Side-chain substitutions in an antibody Fv against NADH-quinone reductase

The target was NADH-quinone reductase from Alteromonadaceae, possibly a single domain of it: MNKFYFRDIENDPVVINYLEVQSFEMNVYLVLICIGQRSGLVYDNEDKPMRFYSAGQIRELFAHCHVEKSVMKHDTPYDEMIGNPPKASHSVALPFTMALPY

The starting Fv, numbered sequentially along each chain, was: VH: QVQLQQSGAELARPGASVKLSCKASGYTFTDYEISWVKQRTGQGLEWIGENNPYLDKTYHNEKFRGKATLTADKSSSTAYVQLSSLTSEDSAVYFCARFDDDEGRVYWGQGTLVTVSA VL: DVLMTQTPLSLPVSLGDQASISCRSSQSLQNPLLKSPVEWYLQKPGQSPKLLIYKDSNRASGVPDRFSGSGSGTDFTLKISRVEAEDLGVYYCFQSTESTSTFGGGTKLEIK

This is the structural model for those sequences.
Amino acid sequence: MNKFYFRDIENDPVVINYLEVQSFEMNVYLVLICIGQRSGLVYDNEDKPMRFYSAGQIRELFAHCHVEKSVMKHDTPYDEMIGNPPKASHSVALPFTMALPY
Amino acid sequence: QVQLQQSGAELARPGASVKLSCKASGYTFTDYEISWVKQRTGQGLEWIGENNPYLDKTYHNEKFRGKATLTADKSSSTAYVQLSSLTSEDSAVYFCARFDDDEGRVYWGQGTLVTVSA
Amino acid sequence: DVLMTQTPLSLPVSLGDQASISCRSSQSLQNPLLKSPVEWYLQKPGQSPKLLIYKDSNRASGVPDRFSGSGSGTDFTLKISRVEAEDLGVYYCFQSTESTSTFGGGTKLEIK
């Protein structure tokens, strides 16, 4: 997958076809985006997946973008990784609004 | 080590369909797209398309839309290409590949020969 | 789809010569959101292609420093400073940034 550096997005009105908020333990979030037919995580200036700490932060930081579709996924427990996992262990994707409360 | 192991050679008649497989090992299957590449004898490389097993999304070279159907099975870490309505133009070697991850790491399957003859 | 026009189709050289292979894309590959990763591959008969250059100018592991890649926008070049016998084969440029991925038509590097 691609890397999308946040510094390249943060000041431009970017059209994002798909935005996925990935929720992890300890209120850590990652963001995966699609621009056209290319997809990948949003990265920080240290060349690491950018960490976000609330849904509100994500909405504010991407408020200048036009996001066509946005969802949130949570990791499922991966007990199935202890052997030959069955098909498609798969986080539930829930709608995620990009709208700011203000 | 990352490996892409492709299915064996196929002999088919015009008008039939064939489904080729590419089994991935040595990495987390859903972290990377799998691409398919066609090469006719003595000809260049043609990118057919790719499947993103995380998003369940497929992208095609427009030339192959309707000819090639790309799928993946996450539980077996296997990518597939199905070629439909076969003609002699479909006779080629078909490669699967995991292209560069910005670190200069590219992996190719060994190729599968498809022969279409009456 | 982005077209990659590769020239020349055949490049006869003597050993020790410099070789230059060109690729031109039908659209600019300078997208600041998607790094413009033009790659160069060498394919020898009966083998899968081998990566030489990635991200326009980075040599892959084990590739001699006589290989260099350059270019931006629509024009990309692979140079071999001194051709050796092991360099013979067919070279392909490849793009995967702006839309679907695309190979160039190939350049056969051959003696004489």

All structures and changes in binding were predicted, and none was measured.

The first candidate carried light Pro32→Lys in CDR-L1, where the proline grazed target Asp8. It was predicted to bind about as tightly as the starting baseline. The lysine formed a salt bridge with target Asp12, perhaps too exposed to water to count for much, and was not kept.

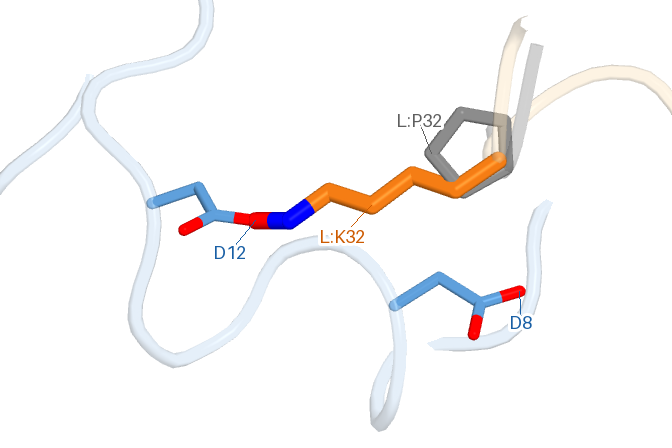
Light Pro32→Lys is shown with target Asp8 and Asp12, the old side chain in gray, the new in orange and the target's residues in blue. The close-ups each come from a single predicted structure, whose polar contacts are dashed; the description keeps to bonds found in a majority of the models.

Heavy Glu33→Asp in CDR-H1 was paired with light Pro32→Gly. The glutamate lay against target Met1 and hydrogen-bonded to its backbone. With these substitutions, the Fv was predicted to grip far worse, and no reliable pose emerged. A shorter acid might have fallen short, or glycine might have loosened its loop.

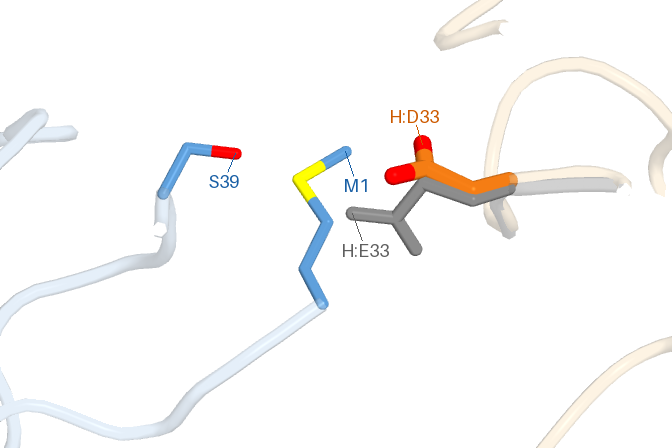
Heavy Glu33→Asp is shown with target Met1 and Ser39, the variant laid onto the earlier pose.

Heavy Tyr54→Phe altered a CDR-H2 residue that rested on target Met1, Glu20 and Leu32 and hydrogen-bonded to Glu20 and Gln22. Predicted binding became far worse, with no dependable placement of the Fv. Phenylalanine lacks only the hydroxyl, so those hydrogen bonds probably mattered.

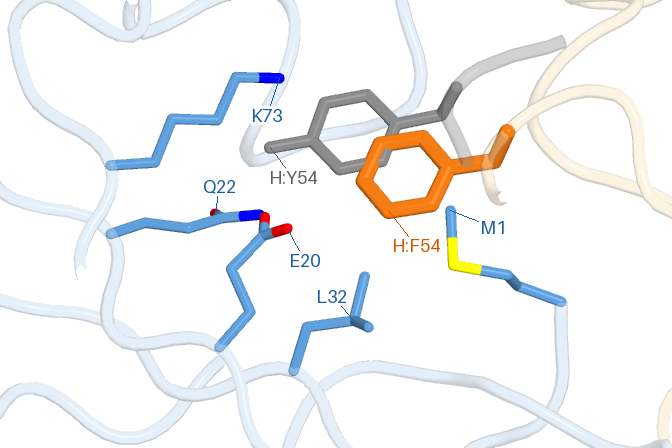
Heavy Tyr54→Phe is shown with target Met1, Glu20, Gln22, Leu32 and Lys73.

Next door, heavy Leu55→Gly removed a side chain that brushed target Tyr18, Leu32, Cys34 and Ser39. The substitution was highly unfavorable for predicted binding and left the pose uncertain. Such faint contacts hardly explained the loss, though glycine may have made the loop too flexible.

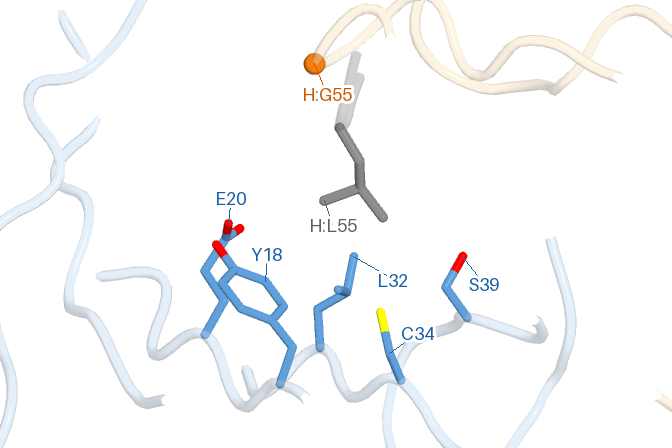
Heavy Leu55→Gly is shown with target Tyr18, Glu20, Leu32, Cys34 and Ser39, the variant laid onto the earlier pose.

Heavy Tyr54→Trp again replaced the partner of target Glu20 and Gln22. This candidate was predicted to bind more loosely than the baseline. The indole lay against target Met1, Leu32 and Ala88 but made neither hydrogen bond, suggesting that a larger ring could not make up for a missing polar partner.

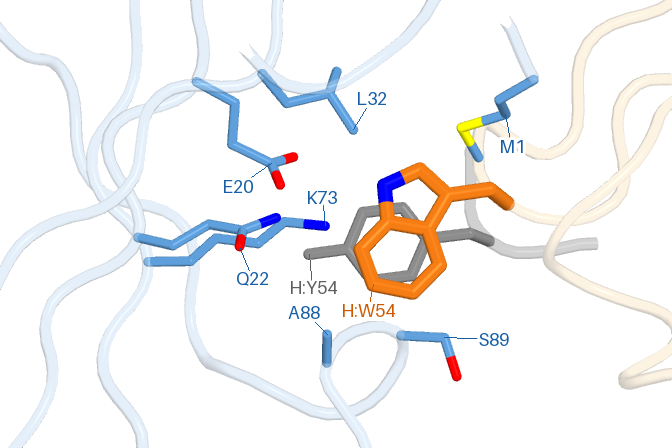
Heavy Tyr54→Trp is shown with target Met1, Glu20, Gln22, Leu32, Lys73, Ala88 and Ser89.

Light Ser96→Arg changed a CDR-L3 residue whose backbone hydrogen-bonded to target Arg38. With arginine, the modelled grip was better, and this candidate became the baseline. The new charge sat close to Arg38, normally a liability. However, light Thr97 took over the backbone bond and light Glu98 paired its backbone with that of target Gln37, so the benefit may have come from a better-seated loop.

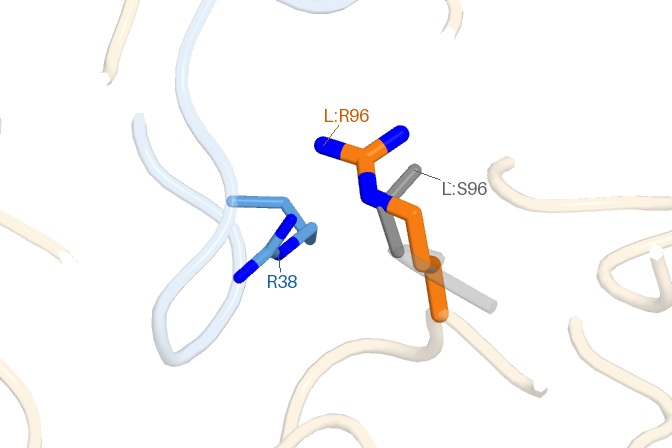
Light Ser96→Arg is shown with target Arg38.

Heavy Tyr59→Asp was combined with light Leu33→Met. The tyrosine, in CDR-H2, leaned on target Gln37, while the leucine nestled among target Phe4, Asp8, Ile9, Val14 and Ile35. Predicted binding worsened. Aspartate still touched Gln37, but methionine lost Val14, and light Thr97 lost its bond to target Arg38. Either the missing ring or a poorer fit in this largely hydrophobic patch could have been responsible.

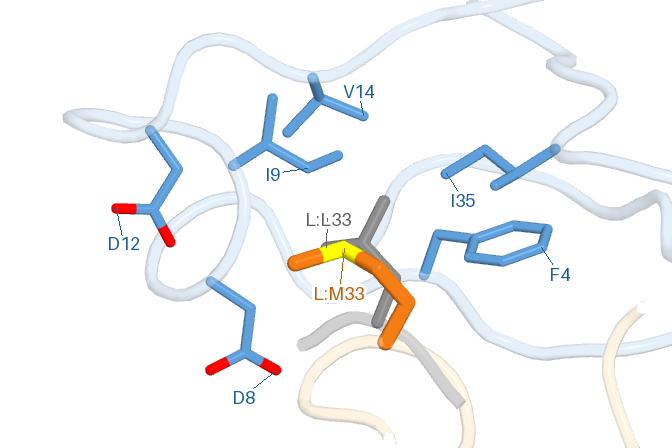
Light Leu33→Met is shown with target Phe4, Asp8, Ile9, Asp12, Val14 and Ile35.

Another candidate joined heavy Tyr32→His, heavy Tyr54→Arg and light Pro32→Lys. Heavy Tyr32 skimmed target Met1, heavy Tyr54 bonded to target Glu20 and Gln22, and the proline lay at the edge of target Asp8 and Asp12. The combination was favorable for predicted binding and became the baseline.

Histidine settled against Met1, and lysine bridged to Asp12. Arginine formed a salt bridge with Glu20, hydrogen-bonded to target Ser39 and lay along target Tyr18 and Leu32, despite the nearby positive charge of target Lys73. Heavy Glu33 meanwhile left Met1 for target Arg38. A long, positive side chain plausibly suited an acid flanked by hydrophobic residues, but no single substitution could be credited.

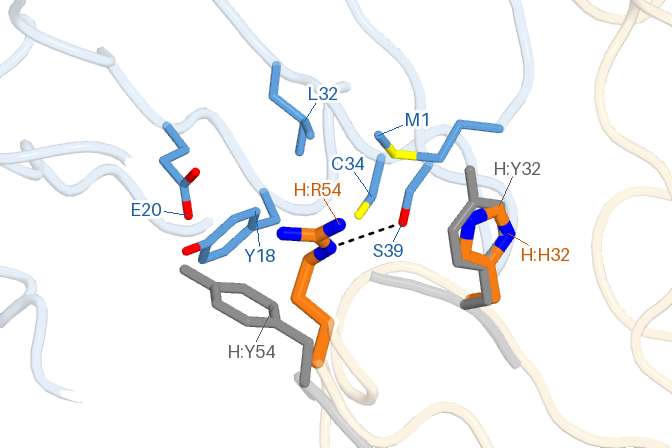
Heavy Tyr54→Arg and Tyr32→His are shown with target Met1, Tyr18, Glu20, Leu32, Cys34 and Ser39, the old binder laid onto the new pose.

Heavy Tyr59→Phe took the hydroxyl from the ring beside target Gln37. The candidate was predicted to bind more loosely. Phenylalanine kept that contact and added a backbone hydrogen bond, while light Glu98 drew away from target Ile35. These shifts offered no clear explanation.

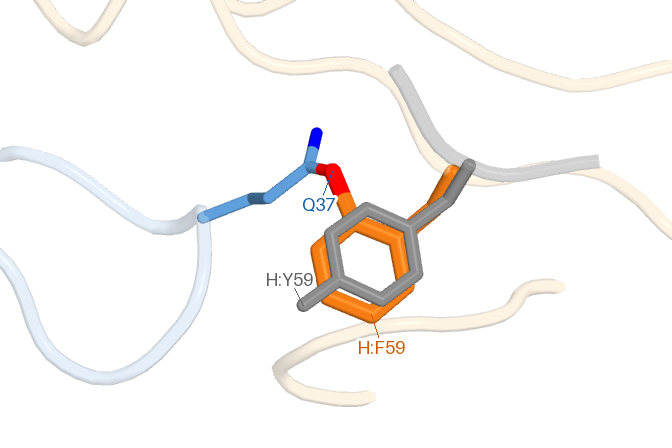
Heavy Tyr59→Phe is shown with target Gln37.

Heavy Arg54→Tyr came with heavy Lys57→Thr, replacing the salt bridge partner of target Glu20 and a lysine that scarcely reached target Gln37. With both, the expected grip was worse. Tyrosine regained its hydrogen bonds to target Glu20 and Gln22, threonine found no lasting contact, and heavy Glu33 lost its bridge to target Arg38. This was consistent with a preference for arginine, although threonine may have contributed.

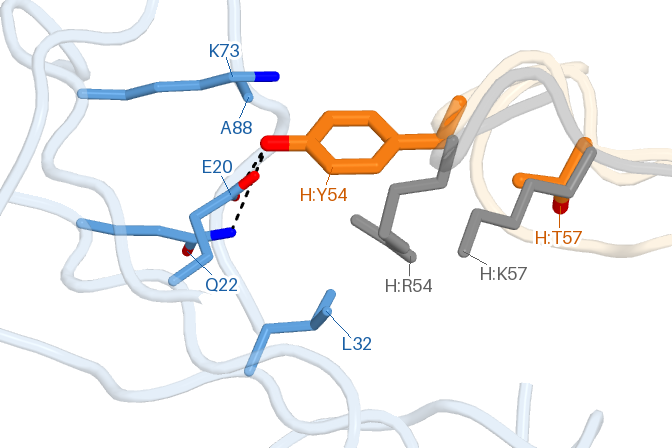
Heavy Arg54→Tyr and Lys57→Thr are shown with target Glu20, Gln22, Leu32, Lys73 and Ala88, the old binder laid onto the new pose.

Heavy Tyr59→Asn, light Leu34→Ala and light Lys35→Tyr were made together. The old residues had, respectively, touched target Gln37, covered target Phe4 and Arg38, and formed a salt bridge with target Asp8. Computed binding declined. Asparagine stayed on Gln37, but alanine hardly reached Phe4, tyrosine held nothing steadily, and light Lys32 lost target Asp12. The weakened hold of CDR-L1 was a likely cause.

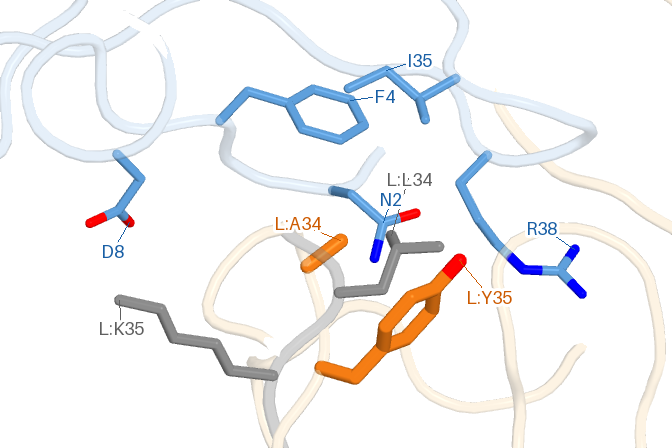
Light Leu34→Ala and Lys35→Tyr are shown with target Asn2, Phe4, Asp8, Ile35 and Arg38.

Light Thr97→Ser trimmed a residue whose backbone bonded to target Arg38. The substitution was neutral for predicted binding and was not kept. Serine made the same bond, which presumably had no need of the methyl group.

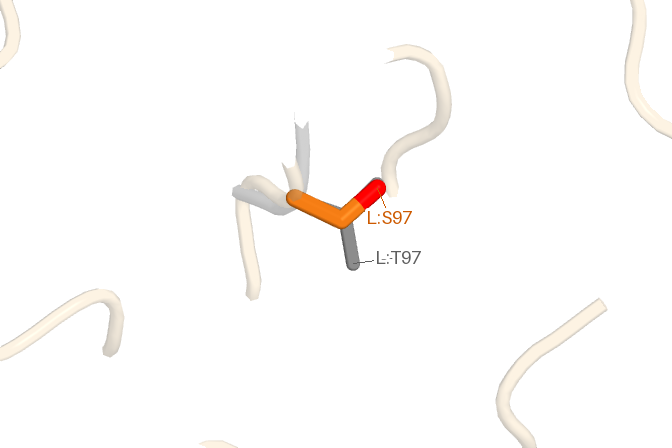
Light Thr97→Ser is shown, with no target residue near enough to be drawn.

Light Ser101→Lys lengthened a CDR-L3 residue in marginal contact with target Arg38. The candidate was predicted to bind far more loosely and had no trustworthy pose. Crowding or repulsion near Arg38 was possible, although light Arg96 showed that a positive charge could be accommodated nearby.

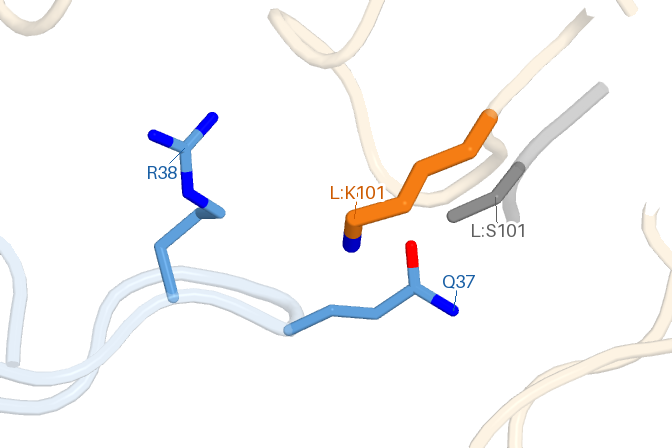
Light Ser101→Lys is shown with target Gln37 and Arg38.

Light Lys35→Phe replaced the salt bridge partner of target Asp8. With phenylalanine, the modelled grip was far worse. Like tyrosine before it, the ring found no stable contact, and light Lys32 also slipped off Asp8. This acidic helix position apparently called for a positive charge that an aromatic ring could not supply.

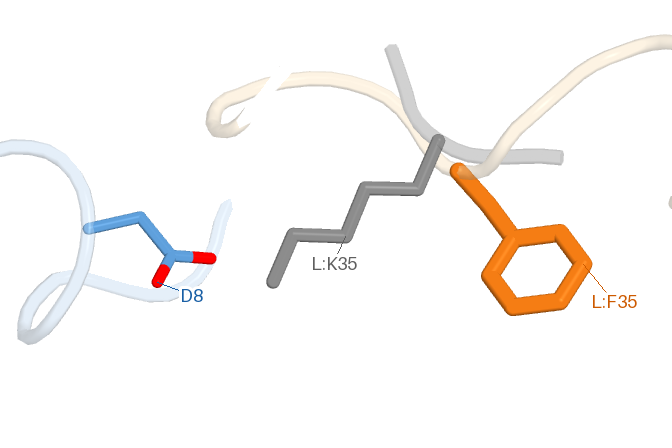
Light Lys35→Phe is shown with target Asp8.

Heavy Asp101→Lys in CDR-H3 accompanied light Arg96→Ala. The aspartate had rested on target Met1 and the arginine against target Arg38. Predicted binding fell steeply. Lysine brought its charge close to Arg38, alanine kept only slight contact with it, and heavy Glu33 lost its salt bridge there. Repulsion and lost packing could both have contributed.

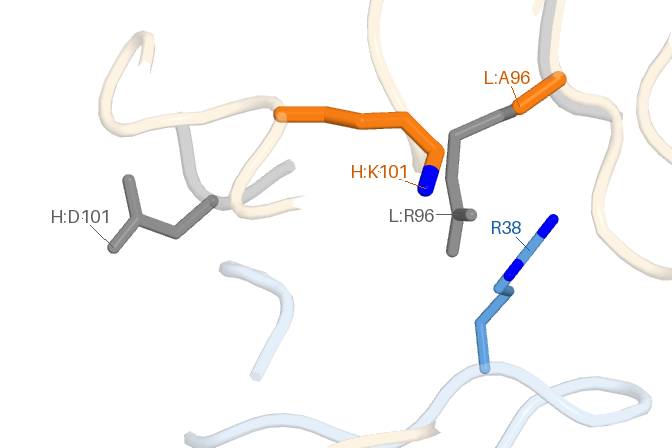
Heavy Asp101→Lys and light Arg96→Ala are shown with target Arg38, the old binder laid onto the new pose.

Heavy Glu33→His was paired with heavy Tyr59→Phe. The glutamate bridged to target Arg38, and the tyrosine leaned on target Gln37. The pair was favorable for predicted binding and was kept. Histidine fitted against target Gln37 and Ser39, hydrogen-bonding to the backbone of the former and also to the latter, while phenylalanine covered target Gly36 and Gln37. Heavy Glu33 and Glu50 no longer bridged to Arg38, but heavy Asp102 now did. Since Tyr59→Phe alone had been unfavorable, histidine probably drove the gain, by itself or in concert with phenylalanine.

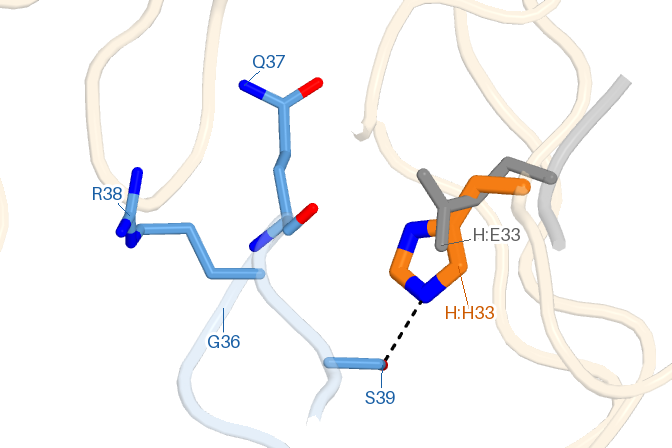
Heavy Glu33→His is shown with target Gly36, Gln37, Arg38 and Ser39.

This candidate was the best overall, predicted to bind far better than the starting Fv and with a confidently modelled interface. It carried heavy Tyr32→His, Glu33→His, Tyr54→Arg and Tyr59→Phe, with light Pro32→Lys and Ser96→Arg.

Its sequence was: VH: QVQLQQSGAELARPGASVKLSCKASGYTFTDHHISWVKQRTGQGLEWIGENNPRLDKTFHNEKFRGKATLTADKSSSTAYVQLSSLTSEDSAVYFCARFDDDEGRVYWGQGTLVTVSA VL: DVLMTQTPLSLPVSLGDQASISCRSSQSLQNKLLKSPVEWYLQKPGQSPKLLIYKDSNRASGVPDRFSGSGSGTDFTLKISRVEAEDLGVYYCFQRTESTSTFGGGTKLEIK

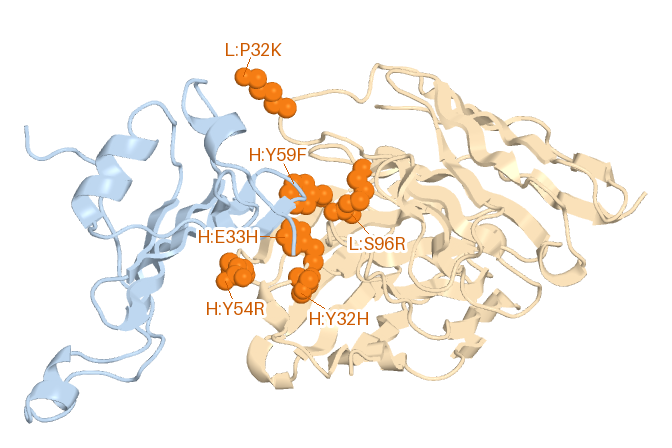
The final complex is shown with the target in pale blue, the binder in pale orange and the side chains that differ from the start as orange spheres.

The predictions favored a binder centered on target Gly36 to Ser39. Target Gln37 took hydrogen bonds from heavy His33 and CDR-L3, many through the light-chain backbone, with light Arg96 preferred to serine. Target Arg38 was served by an acid, heavy Asp102, and by packing from light Leu34. On the flanks, the predictions favored a polar donor for target Glu20, best seen with heavy Arg54, a hydrophobic heavy Leu55 against target Tyr18 and Cys34, and light Lys35 opposite target Asp8. Heavy His32 on target Met1 and light Lys32 at target Asp12 were present without demonstrated individual benefit.

The predictions disfavored phenylalanine or tryptophan at heavy 54, glycine at heavy 55, an aromatic ring at light 35 and lysine at light 101. Candidates with a small polar residue at heavy 59 or lysine at heavy 101 also fared worse, though only tested with other substitutions. Phenylalanine at heavy 59 was favored only alongside heavy His33.